The target is a WxL domain-containing protein from an unclassified Enterococcus.

Target sequence: MNFGRHAIQTKKSETWRATANGDQSAAATTGILRINDTRNRQKKWQVKVRQSTNWVNGTRTLPAAELRVQLGTVNSTFTDGRVVLPDNATIALQQNVEKNVVTLENAASTGGLTVNFSQFNLFVPEKTPKFQGQYRATVVWTVSDTP

Starting antibody Fv, with heavy (H:) and light (L:) chains each numbered sequentially: VH: QVQLQQSGADLVRPGASVKLSCTASGFTFTDFDMHWVKQRPEQGLEWIGRIDPEDGETKYAPKFQDKATLTADTSSNTAYLQLSSLTSEDTAVYYCGRGLSLSSWGQGTTLTVSS VL: DIVMTQSQKLMSTSVGDRVSITCKASQIVYINVAWYQQKPGQSPKPLIYLASNRHTGVPDRFTGSGSGTDFTLTINNVQSDDLADYFCLQYYKDPYTFGAGTKLELK

Predicted starting complex, target first:
Amino acid sequence: MNFGRHAIQTKKSETWRATANGDQSAAATTGILRINDTRNRQKKWQVKVRQSTNWVNGTRTLPAAELRVQLGTVNSTFTDGRVVLPDNATIALQQNVEKNVVTLENAASTGGLTVNFSQFNLFVPEKTPKFQGQYRATVVWTVSDTP
Amino acid sequence: QVQLQQSGADLVRPGASVKLSCTASGFTFTDFDMHWVKQRPEQGLEWIGRIDPEDGETKYAPKFQDKATLTADTSSNTAYLQLSSLTSEDTAVYYCGRGLSLSSWGQGTTLTVSS
Amino acid sequence: DIVMTQSQKLMSTSVGDRVSITCKASQIVYINVAWYQQKPGQSPKPLIYLASNRHTGVPDRFTGSGSGTDFTLTINNVQSDDLADYFCLQYYKDPYTFGAGTKLELK
Repeated sequence: MNFGRHAIQTKKSETWRATANGDQSAAATTGILRINDTRNRQKKWQVKVRQSTNWVNGTRTLPAAELRVQLGTVNSTFTDGRVVLPDNATIALQQNVEKNVVTLENAASTGGLTVNFSQFNLFVPEKTPKFQGQYRATVVWTVSDTP
Repeated sequence: QVQLQQSGADLVRPGASVKLSCTASGFTFTDFDMHWVKQRPEQGLEWIGRIDPEDGETKYAPKFQDKATLTADTSSNTAYLQLSSLTSEDTAVYYCGRGLSLSSWGQGTTLTVSS
Repeated sequence: DIVMTQSQKLMSTSVGDRVSITCKASQIVYINVAWYQQKPGQSPKPLIYLASNRHTGVPDRFTGSGSGTDFTLTINNVQSDDLADYFCLQYYKDPYTFGAGTKLELK
């Protein structure tokens, strides 16, 4: 995901959309989460996401920045079940805060679930100190089947 | 093949209680929630609640919390709906259903509450 | 409670027509919507789950679509056997709630 190059300013909050080269006039970067399950039975499984690091440029960070993920369409090939998604179809990530992406309940057959992500936005609050250089963060995705 | 066989029609007096049954076959009973739905011509389909047969956990629609009790017997693969303090408003067809999307339905049980 | 609104209570059609039955949720339910067909004296027959997935044995002329709050059951090439009541259900949040139904009849 590339949120582009931006001027150092702190007077207003900013939201930067991920695009192929970071160009804010270009089409938004999209994503796909696809889970296939070859087991014949389950009561529940979950996918969770966590930003495991801050946005880091050497020893500097963007301490209150949020990676915001917008969910789009969701498709299933399971023969039964309920799909539970985040409220408002949006995930806002802070460092080390685990967020639910999708829960599938009572899937009784083999099948797959696809969650499409329509955009990824980096929100930077007003008065956030910014320094020249590249900022990067790490995102960890976890799948579990808990009873 | 999935089947849900419900108990036969019942005629009961106001103030009594009744216990309706739904016997499951063709699937692993503890893998699916079992649901109950009430149907009256003017009120349409109303969800009563569900039970997880594995641990007995129940959820009820608020309007049925003081009317309905859901139980399940895993040794007989049977779900039960008990209705208490019956009134004429409880006259309806009652369906059981399997799974979170109600993917299978029983044939229905007609309950008539009449003095 | 999430209200499921089927704005048309009655739709008149002819054999061979294409019919679209709509259902609107008062809150986002994503894809957790099912559709049922019911004929007089019978239990509801499941048609669609998770908005667009047909149950086994349902003819492919029945299609479900929608996500979020707006859902549609489309019947292509209506047959006389398709004349029935049609209900939507949301099963995203408790309590489960059904639409009031749409009756499909011949002109």

All structures and binding outcomes here are computed predictions, and none comes from an experiment.

What happens when H:L100W in CDR-H3 is paired with L:Y91Q in CDR-L3? The design scores below the starting antibody, which remains the reference. H:Trp100 keeps the leucine's contacts with the target's Arg82 and Asn106 but loses Glu105. L:Tyr91 rests against Arg82, whereas the glutamine only grazes it and Gly81. An aromatic face may suit that arginine better, though either change could be responsible.

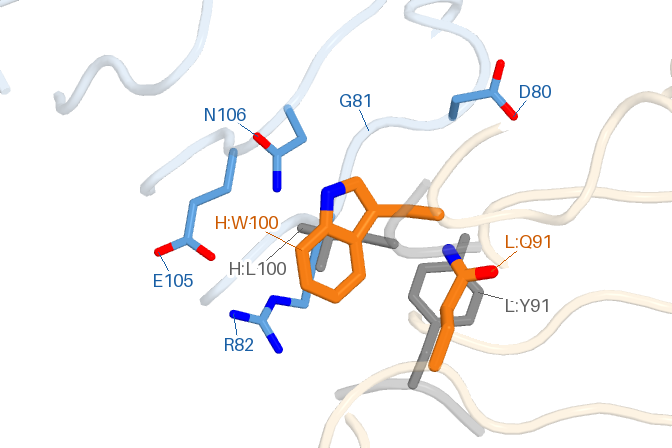
H:L100W and L:Y91Q near target Arg82, Glu105 and Asn106, with old side chains gray, new ones orange and target residues blue. In every panel, a dashed line is a polar contact in that particular model; the text counts only contacts that most of the models share.

What does H:D33I do in CDR-H1? Predicted binding is improved, and this design becomes the reference. The aspartate only brushes target Asn106, and the isoleucine is similarly light against Asn106 and Arg41. The larger shift is nearby, where Arg41 gives up its salt bridge with H:Asp31 and pairs with H:Asp52 and H:Glu54. Removing a charge may let this target loop settle against CDR-H2.

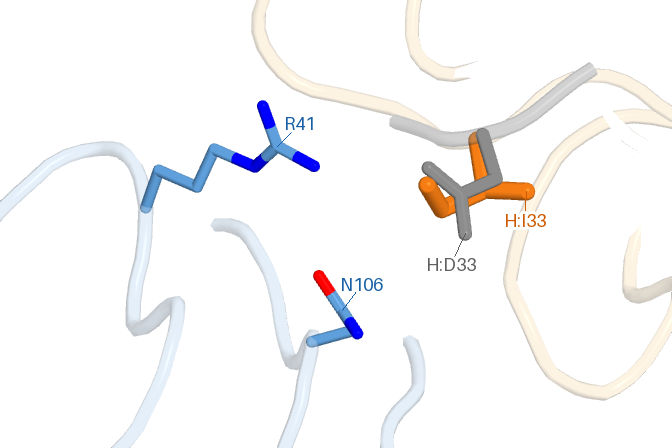
H:D33I beside target Arg41 and Asn106, with the old binder laid onto the new pose.

How does the antibody respond to H:G99P in CDR-H3 with L:Y96N in CDR-L3? The predicted effect is strongly negative. In the reference, H:Gly99 lies at the edge of target Asp80, and L:Tyr96 just reaches Arg82. The new design cannot be placed reliably, so its contacts are unknown. Proline might restrict a backbone that needs glycine's freedom, but the two changes cannot be separated.

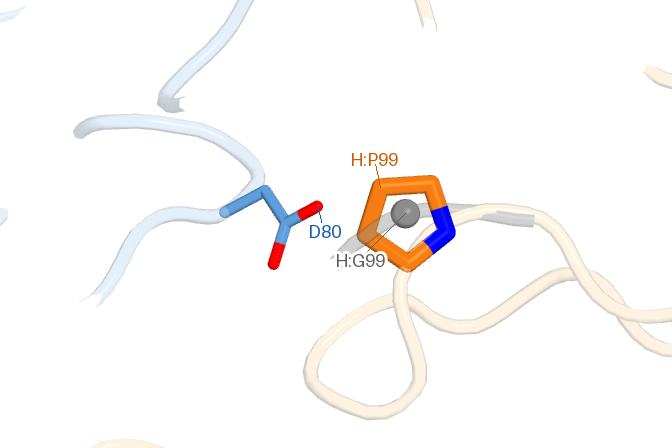
H:G99P near target Asp80, with the variant laid onto the reference pose.

What about L:N53F in CDR-L2? This design is predicted to bind more weakly than the reference. L:Asn53 hydrogen-bonds to the backbone of Ser76 in a target strand. Phenylalanine lies against Asn75 and Ser76 but cannot make that bond, and in this setting the added packing apparently does not compensate.

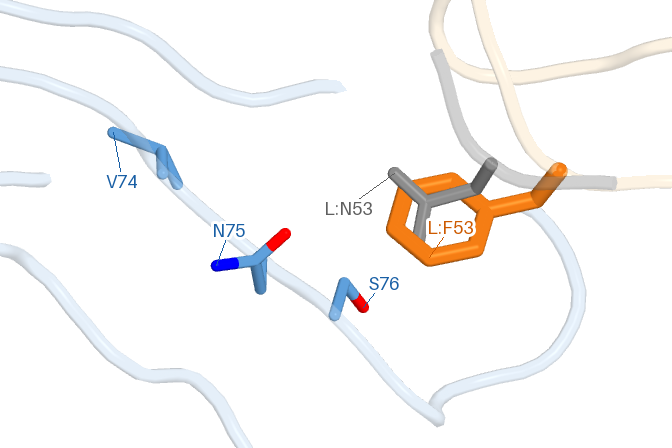
L:N53F beside target Val74, Asn75 and Ser76.

Where does combining H:G99E with L:Y91Q lead? The design scores far below the reference. H:Glu99 presses against target Asp80, putting like charges together where glycine has no side chain. L:Gln91 hydrogen-bonds to the backbone of Gly81, but the tyrosine's packing and backbone bond with Arg82 are gone, as is the contact of L:Asn32 with that arginine. Repulsion and a less enclosed Arg82 may both contribute.

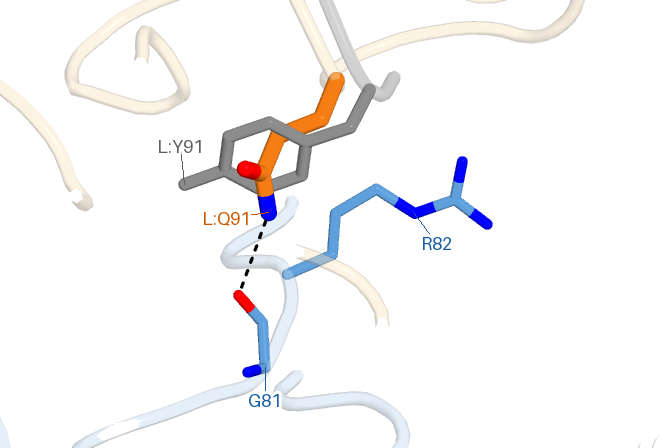
L:Y91Q beside target Gly81 and Arg82.

How do L:L50I and L:N53G, both in CDR-L2, fare together? They are predicted to destabilize the complex. L:Leu50 sits against target Val83, while isoleucine, which branches closer to the backbone, meets Ser76 instead. L:Gly53 loses the asparagine's bond to Ser76 and makes no lasting contact. Farther away, several heavy-chain links to Arg41 disappear, so the cost may extend beyond this loop.

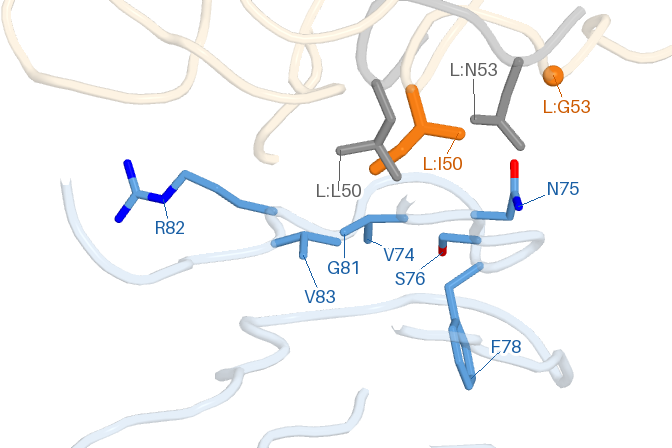
L:L50I and L:N53G near target Asn75, Ser76 and Val83.

What follows from H:L100Y in CDR-H3 together with L:D94N in CDR-L3? Predicted binding is reduced. H:Tyr100 preserves the leucine's backbone bond to target Asp80 and its contacts with Gly81 and Arg82, but trades Asn106 for Glu105. L:Asp94 lies just within reach of Arg82, and the neutral asparagine has no persistent partner. The bulkier ring or the lost attraction could explain the result.

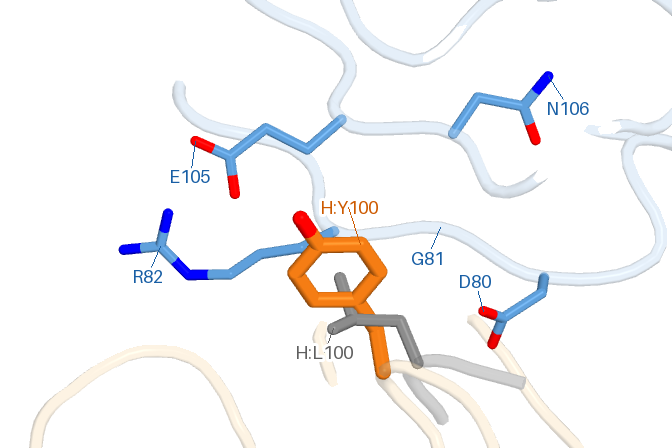
H:L100Y among target Asp80, Gly81, Arg82, Glu105 and Asn106.

What is the effect of L:Y30G in CDR-L1? The design scores above the reference and replaces it, with H:D33I retained. L:Tyr30 leans on target Leu85 and hydrogen-bonds to Asp87, whereas glycine holds no regular contact. The only gain elsewhere is H:Asp31 resting against Arg41. These contacts do not explain the improvement, although glycine may let the loop sit more comfortably.

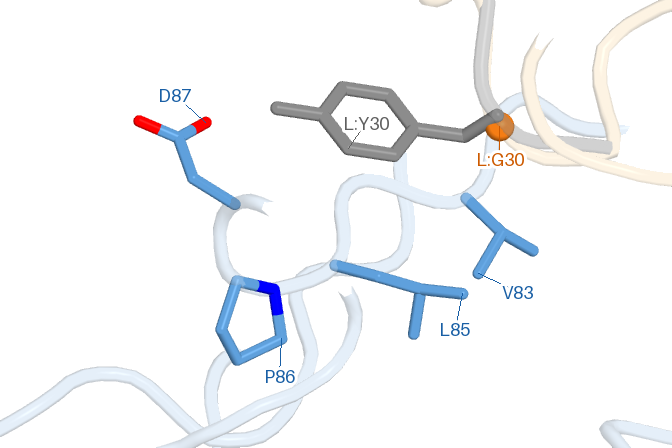
L:Y30G near target Leu85, Pro86 and Asp87.

And if H:I33Y and L:I31Q alter the first CDR of each chain? The predicted effect is negative. H:Tyr33 touches target Asn106, as the isoleucine does. L:Ile31 covers Val74 and Val83, but glutamine keeps only Val74, and a polar amide is plausibly a poorer match for this hydrophobic patch. The heavy chain gains contacts with Asp80, including a salt bridge from H:Arg98, while H:Thr30 and H:Asp31 lose their backbone bonds to Arg41.

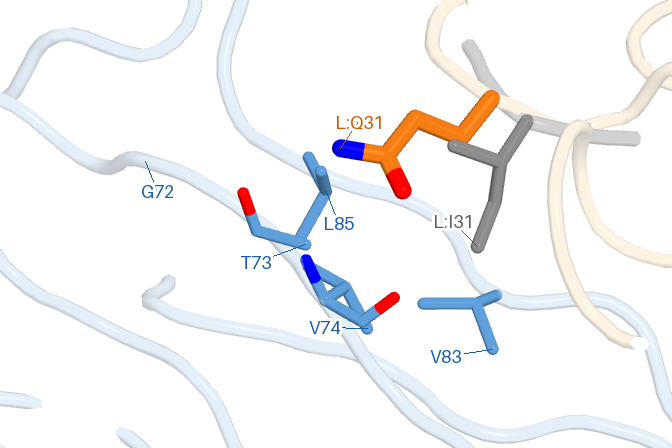
L:I31Q near target Val74, Val83 and Leu85.

What happens when L:N53F is accompanied by L:Y96L in CDR-L3? The pair is predicted to stabilize the complex, and both changes join the reference. L:Phe53 again gives up the bond to target Ser76, this time lying against Asn75. L:Leu96, like the tyrosine, only skims Arg82. The heavy chain adjusts: H:Phe32 meets Asp80, H:Asp31 moves its packing from Arg41 to Asn40, and H:Ser101 bonds to the backbone of Thr79, while CDR-H3 loses backbone bonds to Asp80.

Since L:N53F alone scores below its own reference, it is tempting to credit L:Y96L. However, L:Y30G is now present too, so the benefit may depend on the combination.

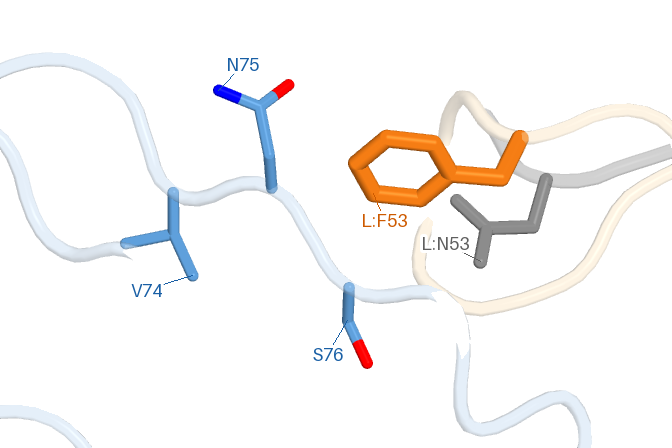
L:N53F next to target Val74, Asn75 and Ser76.

How do H:G99L and L:Y91E affect the two CDR3 loops? Predicted binding is sharply reduced. The reference has H:Gly99 close to target Asp80 and L:Tyr91 against Arg82, with a backbone bond to it. Glutamate could in principle pair with that arginine, but no dependable arrangement of the complex emerges. Crowding by the leucine and loss of the aromatic ring are both possible causes.

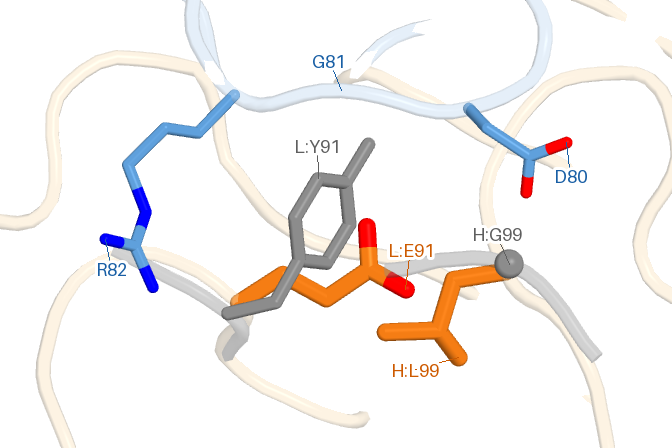
H:G99L and L:Y91E near target Asp80, Gly81 and Arg82, with the variant laid onto the reference pose.

What does L:Y92K do in CDR-L3? Predicted binding is essentially unchanged, and the tyrosine stays. Both residues hydrogen-bond to target Arg82 through their own backbone, and lysine adds a contact with Val84. A bond made by the main chain can survive a very different side chain, which probably explains the tolerance.

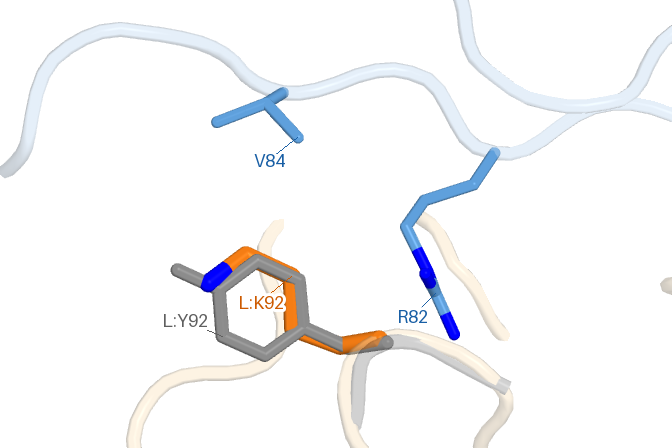
L:Y92K beside target Arg82 and Val84.

What comes of H:T30D in CDR-H1? The design scores about level with the reference, so the change is not kept. Threonine and aspartate make the same backbone hydrogen bond to target Arg41. The added negative charge forms no salt bridge, suggesting that it is poorly positioned to use the basic loop.

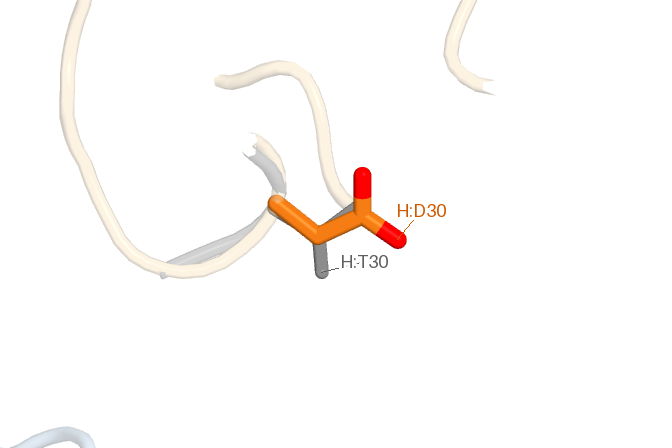
H:T30D, with no target residue close enough to be drawn.

How does H:D52N in CDR-H2 combine with L:I31F in CDR-L1? The design is predicted to bind far more weakly. In the reference, H:Asp52 forms salt bridges with target Arg41 and Lys43, and L:Ile31 nestles against Val83 and Leu85. Asparagine removes the charge, and phenylalanine may be too bulky for the patch. The new complex is too uncertain to show which matters more.

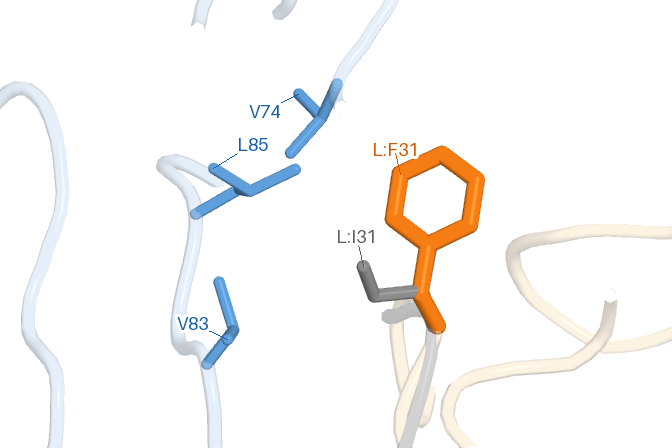
L:I31F near target Val74, Val83 and Leu85.

The best design overall carries H:D33I, L:Y30G, L:N53F and L:Y96L. It scores far above the starting antibody, and its interface is predicted with confidence.

Final sequence: VH: QVQLQQSGADLVRPGASVKLSCTASGFTFTDFIMHWVKQRPEQGLEWIGRIDPEDGETKYAPKFQDKATLTADTSSNTAYLQLSSLTSEDTAVYYCGRGLSLSSWGQGTTLTVSS VL: DIVMTQSQKLMSTSVGDRVSITCKASQIVGINVAWYQQKPGQSPKPLIYLASFRHTGVPDRFTGSGSGTDFTLTINNVQSDDLADYFCLQYYKDPLTFGAGTKLELK

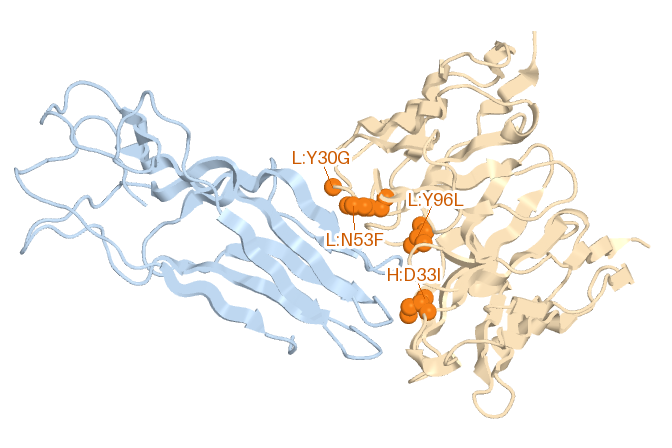
The whole final complex, with the target pale blue, the binder pale orange and side chains that differ from the start as orange spheres.

What does this target want from a binder? The predictions favor acidic side chains facing its Arg41 and Lys43, supplied by H:Asp52, H:Glu54 and H:Asp55. The placement of charge matters, since isoleucine scores above aspartate at H:33 and an extra acid at H:30 adds nothing.

Target Arg82 is central, enclosed by aromatic L:Tyr91, aliphatic H:Leu100 and L:Asn32, with a salt bridge from L:Asp94. Beside it, Asp80 takes hydrogen bonds from the small polar H:Ser101 and H:Ser103, and L:Tyr49 lies along Phe78 and Thr79. The hydrophobic patch at Val83 and Leu85 appears to suit medium aliphatic residues, with L:Ile31 reaching both and L:Leu50 meeting Val83. Glycine is preferred to tyrosine at L:30, L:92 accepts tyrosine or lysine, and L:Phe53 is favored only in the design that also has L:Leu96 and L:Gly30.

The predictions argue against replacing H:Gly99 or L:Tyr91, putting an aromatic ring at H:100, neutralizing H:Asp52 or L:Asp94, and making L:31 polar or bulky. Each of these warnings comes from paired changes, so the share of any single position remains uncertain.